Q: The target is a HAD-IA family hydrolase from Paraburkholderia.

Target sequence: MTMNHPLYDRAPVFDALLFDMDGTLVDSRSAVERTWRYWTTQHGLDFQAVVSAAQGRRTRDTVELFCPPGVNALQEADNLERRELADKGGIMPIEGAGALLAALPATRWAVVTSAGKALAHHRLGEAGLPIPQVLITAEMVSRGKPSPEGFLRAARQLRVDAARCLVFEDAPAGIAAARAAKATVIAITGAHAQHQSLDALSTPNFTCMCAESTPDGIRIAGLPI

Starting binder sequence: GVSESKLEFLVEFIAFRLEQQGVDVSEATIKKEARKFLKSYKAPDSPEYVRDLERLIEKVKSR

Co-folded model of the target and the binder:
Amino acid sequence: MTMNHPLYDRAPVFDALLFDMDGTLVDSRSAVERTWRYWTTQHGLDFQAVVSAAQGRRTRDTVELFCPPGVNALQEADNLERRELADKGGIMPIEGAGALLAALPATRWAVVTSAGKALAHHRLGEAGLPIPQVLITAEMVSRGKPSPEGFLRAARQLRVDAARCLVFEDAPAGIAAARAAKATVIAITGAHAQHQSLDALSTPNFTCMCAESTPDGIRIAGLPI
Amino acid sequence: GVSESKLEFLVEFIAFRLEQQGVDVSEATIKKEARKFLKSYKAPDSPEYVRDLERLIEKVKSR
Repeated sequence: MTMNHPLYDRAPVFDALLFDMDGTLVDSRSAVERTWRYWTTQHGLDFQAVVSAAQGRRTRDTVELFCPPGVNALQEADNLERRELADKGGIMPIEGAGALLAALPATRWAVVTSAGKALAHHRLGEAGLPIPQVLITAEMVSRGKPSPEGFLRAARQLRVDAARCLVFEDAPAGIAAARAAKATVIAITGAHAQHQSLDALSTPNFTCMCAESTPDGIRIAGLPI
Repeated sequence: GVSESKLEFLVEFIAFRLEQQGVDVSEATIKKEARKFLKSYKAPDSPEYVRDLERLIEKVKSR
């Protein structure tokens, strides 16, 4: 029982938990790599430079940035997003994600993703994870990560202050977005192919975490603090 | 002309990269250099575009 965890009485309390999706709740690395391998090969671009910069960003923002002048970035982004949605399989939950989400009241967590709505539903579903009541997607923001807009919208829809939220993220742009929103951020590293130096306290997955709803918010033990 | 949306994304990207490196360069300087880059850069030299973006970041860093 979560009430009997040895350190539970000293565990921090947050008003809500905000989760990135790709690399945080789901391991989508191979799908993401296929997308950028295809696109960079198509245009003769440096795969590693593009895929590294793409972490945490909307597909359209990465395409706009790296499309050479004279290439129709809108059309490229539309085509690439259709390919992402059609690319089924290989999506696994990050360890412990399902159990942690199951312990949370639906009104106290959200997903904030750079993916579009259709892709977010597909990947959460393929991973066997619930669709949150508050799901902020690429279409719902005018500025993607590292702008705090998505996390601020999620907090507002949950009727909480983002400064009293805990954000889980895996990418530099998402960590920057969470900090710009004044949230506490913990990095999830288990989907990374090799250690990436992130400017945040980190843990590989959710297996050491226990959460409980209390009158004062979500008490969560097992954080790397 | 220069696409203002592409300029905005490029400025934001350069600022983010420099911030991650702990380098402080004004947004005005970043915007000036990014605009010059986009104004002078002619498609269709696709294979070298990413390398030239990295060179731009280093140029701005040294200012």

A: No affinity measurements back what follows; the structures and outcomes alike are predictions.

Q: The first step makes the swaps K6L and L10N in the binder's first helix. What do the old residues touch, and how does the variant fare?

A: The starting design has no reliable placement on the target, so neither has known contacts. The variant is inferior by the score. Its placement is also uncertain, leaving no contacts to explain the drop, and the starting design remains the parent, the best so far on which the next step builds.

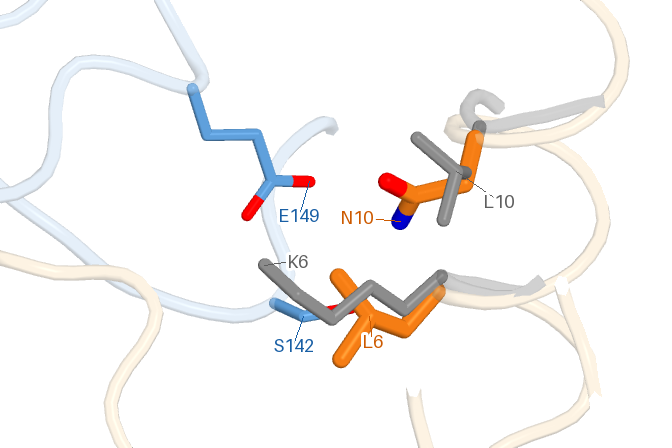
K6L and L10N near target S142 and E149, with the old binder laid onto the new pose; old side chains are gray, new ones orange and target residues blue. The close-ups each come from a single predicted structure, whose polar contacts are dashed; the description keeps to bonds found in a majority of the models.

Q: What about K6D with E8D, two aspartates in that helix?

A: Again the old residues have no dependable contacts. By the score this pair is inferior, and the binder still finds no convincing position. Aspartate is a poor helix former, which could contribute, but the swaps cannot be judged separately. Both are dropped.

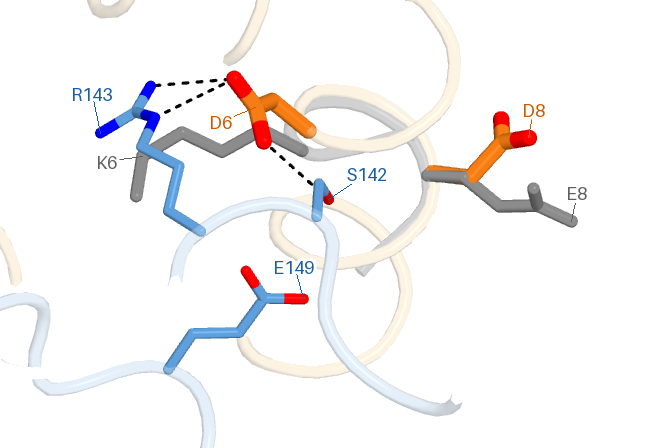
K6D and E8D near target S142, R143 and E149, with the old binder laid onto the new pose.

Q: F13Y adds a hydroxyl to a ring in the first helix. What happens?

A: F13 has no established partners. The swap is superior by the score and becomes the parent. The binder now has a credible pose, with Y13 resting against target A53 and L65. The ring suits those nonpolar side chains, but phenylalanine has one too, so the contacts do not explain what the hydroxyl adds.

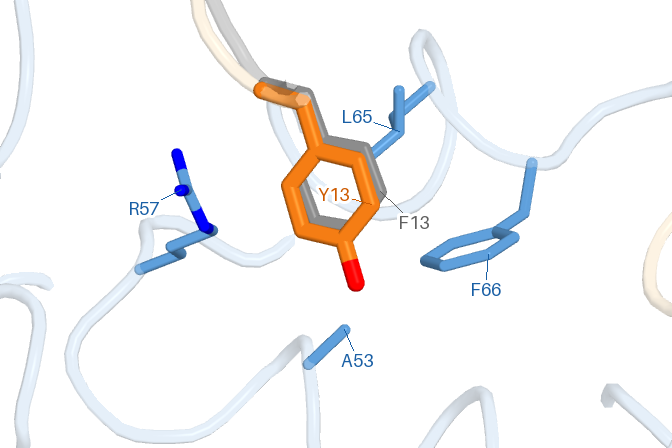
F13Y with target A53, R57, L65 and F66.

Q: And Y13K together with Y49F?

A: Y13 lies on target A53 and L65, while Y49, in the binder's third helix, meets target F66, P68 and P69. The score rates the pair far inferior, and the pose becomes unreliable. A charged lysine plausibly makes a poor substitute for a ring on a nonpolar patch, though this step cannot apportion the blame. The parent stays.

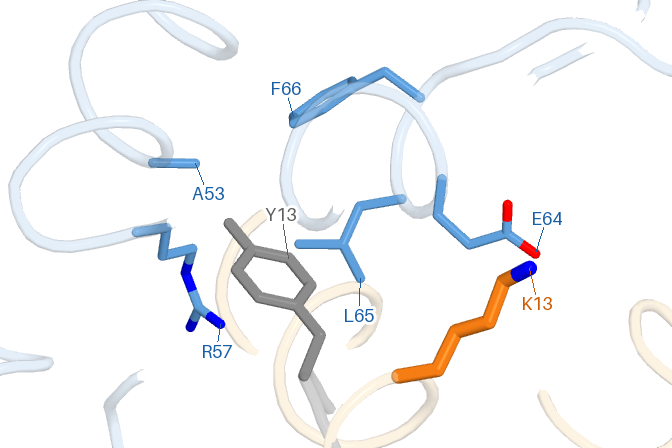
Y13K with target A53, R57, E64, L65 and F66.

Q: How does E12K, a charge reversal in the first helix, turn out?

A: E12 sits against target P146. The variant is far inferior by the score and is discarded. It can no longer be placed with confidence. Target R57 and R143 are nearby, so the likely problem is a positive side chain facing positive neighbors.

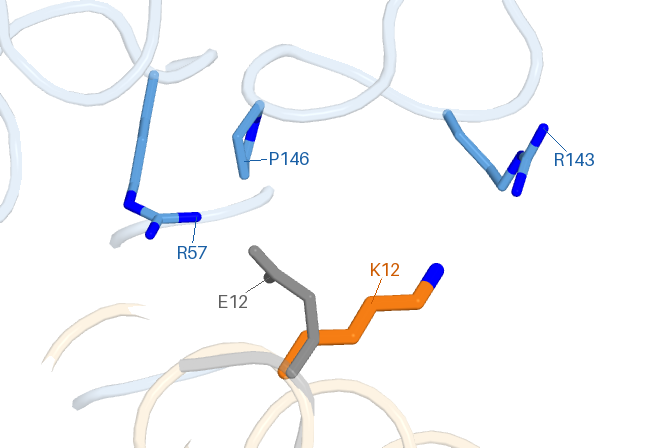
E12K near target R57, R143 and P146, with the variant laid onto the parent's pose.

Q: The next step brings in two histidines, F9H and P47H. What do they do?

A: F9 leans on target D61 and E64, and P47, in the third helix, only grazes target G44. This design is far superior by the score, and both swaps carry forward.

H9 keeps those neighbors and adds a hydrogen bond to D61, while the backbone of H47 bonds to that of G44. Binder K6 and Y49 also gain hydrogen bonds to the backbone of target L65. A polar ring probably suits acidic neighbors better than phenylalanine does, and replacing proline frees a backbone NH for bonding. Either swap, or both, could account for the gain.

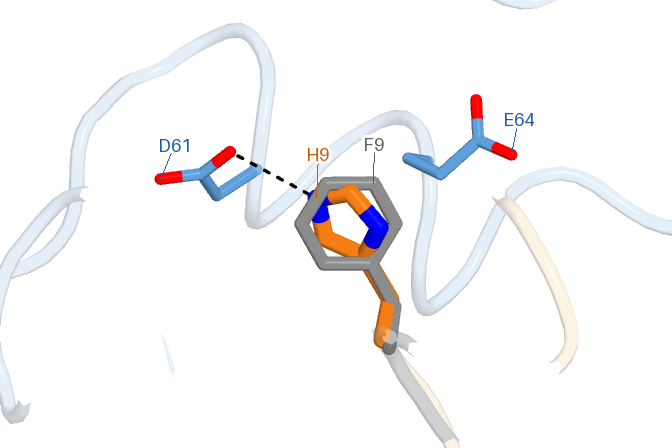
F9H with target D61 and E64.

Q: What comes of F16L, in the first helix?

A: F16 spans target P146, P172, A173 and A176. Leucine proves far inferior by the score, so phenylalanine stays. L16 reaches only P172 and A173. Binder L10 picks up target L65 and binder Q20 picks up P172, but K6 loses its bond to the L65 backbone. This proline and alanine surface seems to need a broad, flat ring, and being hydrophobic is not enough.

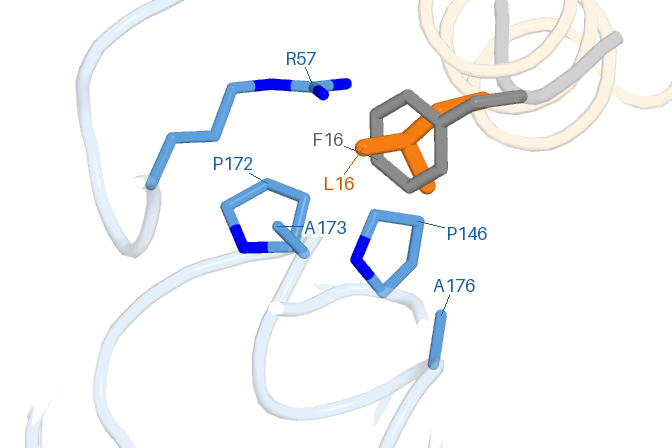
F16L with target R57, P146, P172, A173 and A176.

Q: And Y49N?

A: Y49 hydrogen-bonds to the backbone of target L65 and rests on F66. By the score the swap is far inferior, and no trustworthy pose remains. Asparagine can form hydrogen bonds, but it is short and lacks a ring, so it probably cannot cover F66. Tyrosine is kept.

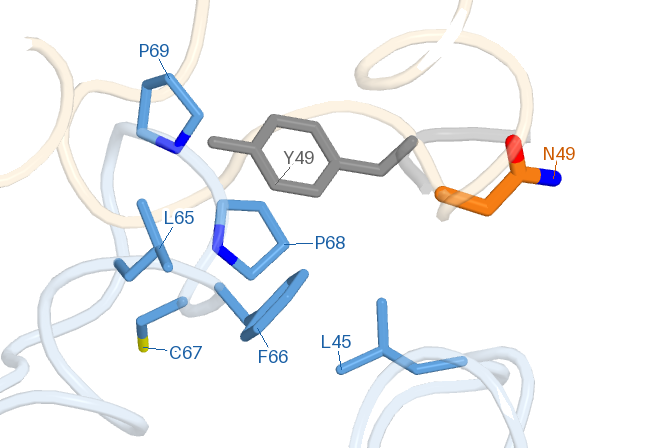
Y49N near target L45, L65, F66 and P68, with the variant laid onto the parent's pose.

Q: What does S46H do in the third helix?

A: S46 makes only glancing contact with target H43, G44 and L45. The score finds the variant superior, and it takes over as parent. H46 nestles against target L45, P68 and P69 and hydrogen-bonds to the backbone of F66. Binder L10 gains contact with target L65, and V50 with target A49, although K6 gives up bonds to the E64 and L65 backbones. The larger side chain apparently fills space between target loops that serine leaves empty.

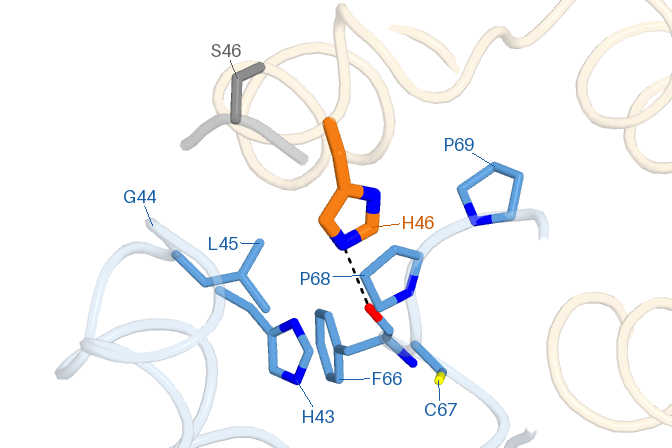
S46H with target L45, F66, P68 and P69 among its neighbors.

Q: How about S5R, early in the first helix?

A: S5 hydrogen-bonds to target E64. The result is about level by the score, so the parent is unchanged. R5 forms a salt bridge with E64 and lies along it and target L74. Trading one polar contact for another may bring little, particularly when a flexible arginine must be held still.

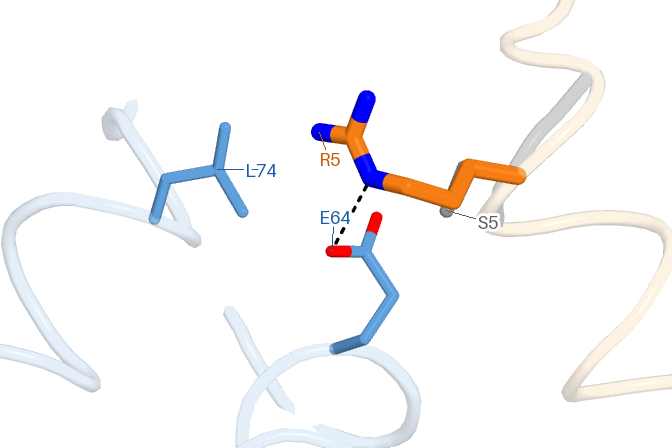
S5R with target E64 and L74.

Q: What if F16V is combined with Y49F?

A: F16 covers target P146, P172, A173 and A176, and Y49 touches F66 while bonding to the L65 backbone. The combination is far inferior by the score and is set aside.

V16 misses A176, and F49 keeps F66 but loses the hydrogen bond. Binder K6, H9 and H46 lose bonds to target E64, D61 and F66, respectively. A new salt bridge from binder E19 to target R179 and a contact from Q20 to P172 evidently do not compensate. Given F16L, the missing ring at 16 is a suspect, but Y49F may share the cost.

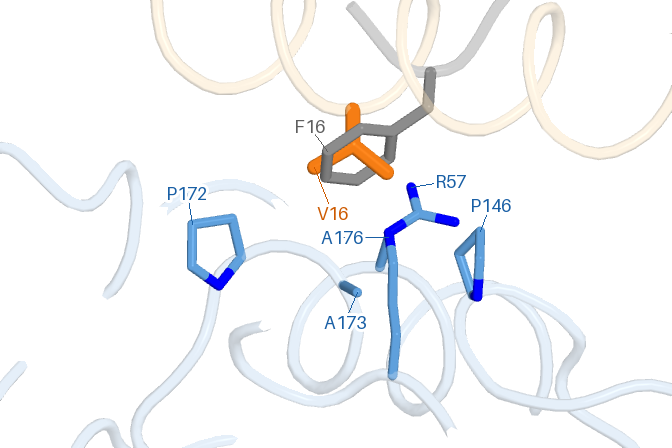
F16V with target R57, P146, P172, A173 and A176.

Q: K6R and E12D both preserve charge. How do they fare together?

A: K6 bonds through its own backbone to target E64 and also bonds to the backbone of C67. E12 forms a salt bridge with target R57 and touches P146. The pair comes out inferior by the score, and neither is kept. R6 retains the lysine's bonds, whereas D12 leaves R57 and P146 and pairs with target R143. That suggests aspartate is too short to do the glutamate's job.

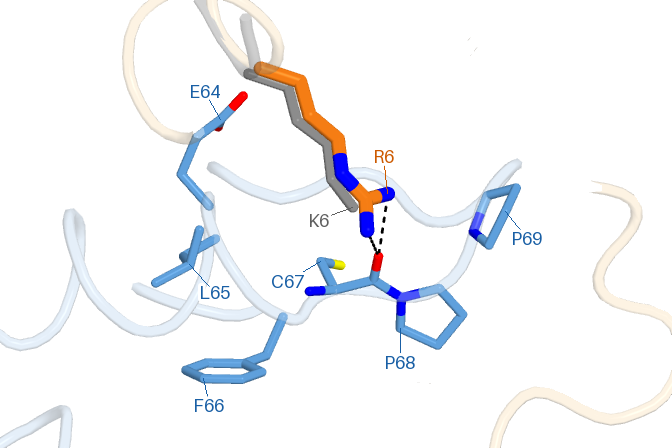
K6R with target E64, C67 and neighboring residues.

Q: And K6R alone?

A: K6 starts with the same bonds to target E64 and C67. The score is essentially unchanged, and the parent stands. R6 keeps those bonds and adds one to the E64 backbone, while binder V50 loses touch with target D46. Either long, basic side chain appears to serve, which points to E12D as the cost in the previous step.

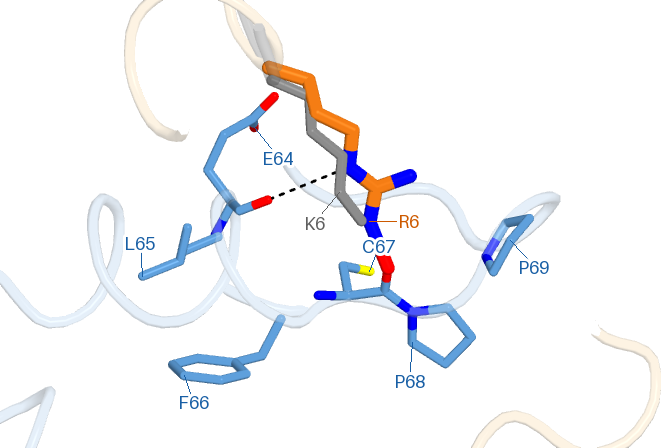
K6R as a single swap, with target E64, C67 and neighboring residues.

Q: What about S5R with F16V?

A: S5 bonds to target E64, and F16 lies across P146, P172, A173 and A176. This variant is inferior by the score and is not kept. R5 touches E64 without a salt bridge, and V16 again misses A176. The E19 and Q20 contacts reappear, while K6 and H9 again lose their bonds to E64 and D61. Since S5R alone makes little difference, valine is the probable cause.

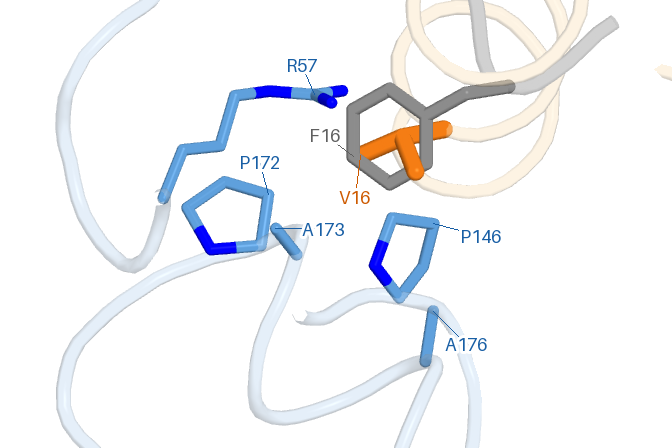
F16V, from the variant that also carries S5R, with target R57, P146, P172, A173 and A176.

Q: And S5R with Y49F?

A: S5 has its bond to target E64, and Y49 has its bond to the L65 backbone and its contact with F66. By the score the variant roughly ties with the parent, which stays. R5 makes the E64 salt bridge and touches L74, F49 still rests on F66, and K6 loses its backbone bond to E64. The hydroxyl at 49 looks dispensable here, so the ring is probably what matters. This also casts more suspicion on Y13K and F16V in the earlier pairs with Y49F.

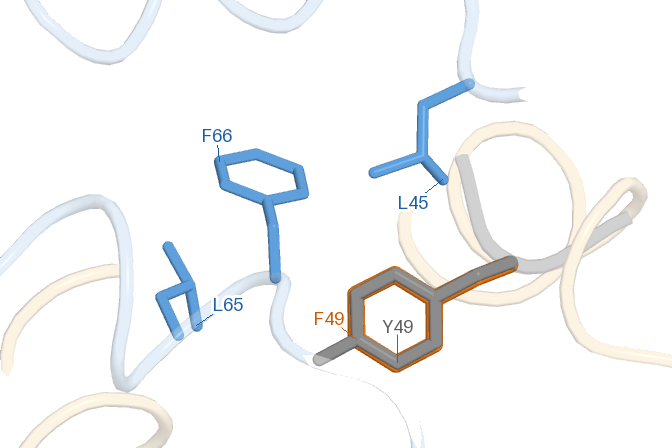
Y49F with target L45, L65 and F66.

Q: What happens with S3D, in the loop before the first helix?

A: S3 just brushes target E64. The swap is far inferior by the score and is dropped, with the binder's position no longer dependable. Repulsion between aspartate and E64 is a reasonable guess, though there are no reliable contacts to confirm it.

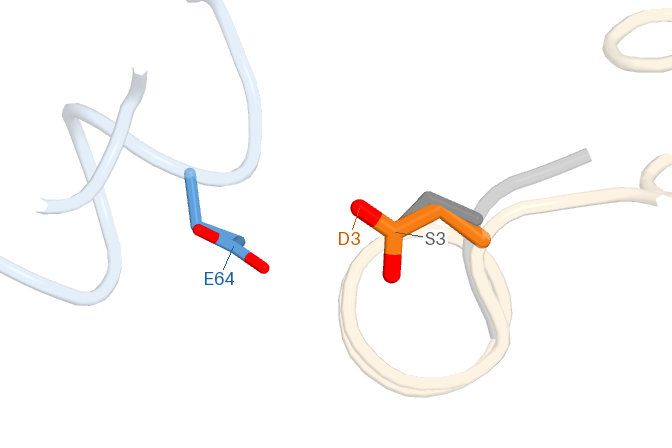
S3D with target E64.

Q: Which design is best overall?

A: The parent carrying F13Y, F9H, P47H and S46H. It is far superior to the start by the score, and its interface is predicted with confidence.

Final binder sequence: GVSESKLEHLVEYIAFRLEQQGVDVSEATIKKEARKFLKSYKAPDHHEYVRDLERLIEKVKSR

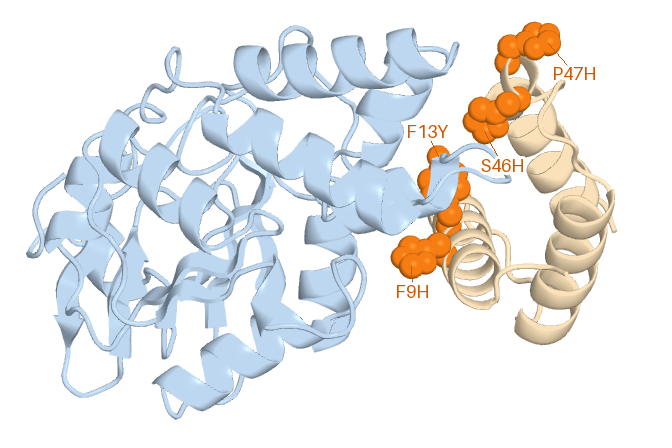
The whole final complex, with the target pale blue, the binder pale orange and the side chains that differ from the start as orange spheres.

Q: What does this target want from a binder?

A: The predictions favor rings on its nonpolar patches. Binder position 13 does best with tyrosine, against target A53, R57 and L65, and position 16 with phenylalanine, across P146, P172, A173 and A176. Position 49 appears to need an aromatic ring on F66, and histidine at 46 fits against L45, P68 and P69. Binder L10, A43, V50 and L53 add nonpolar contacts around these.

Among polar contacts, the predictions favor glutamate at 12 to reach target R57, lysine or arginine at 6 beside the C67 backbone, and serine or arginine at 5 facing E64. H9 bonds to target D61, though its benefit is never separated from that of H47, which is not among the final design's contacts.

They disfavor smaller aliphatic residues at 16, asparagine at 49, lysine and probably aspartate at 12, probably lysine at 13, and aspartate at 3, close to the target's acidic E64.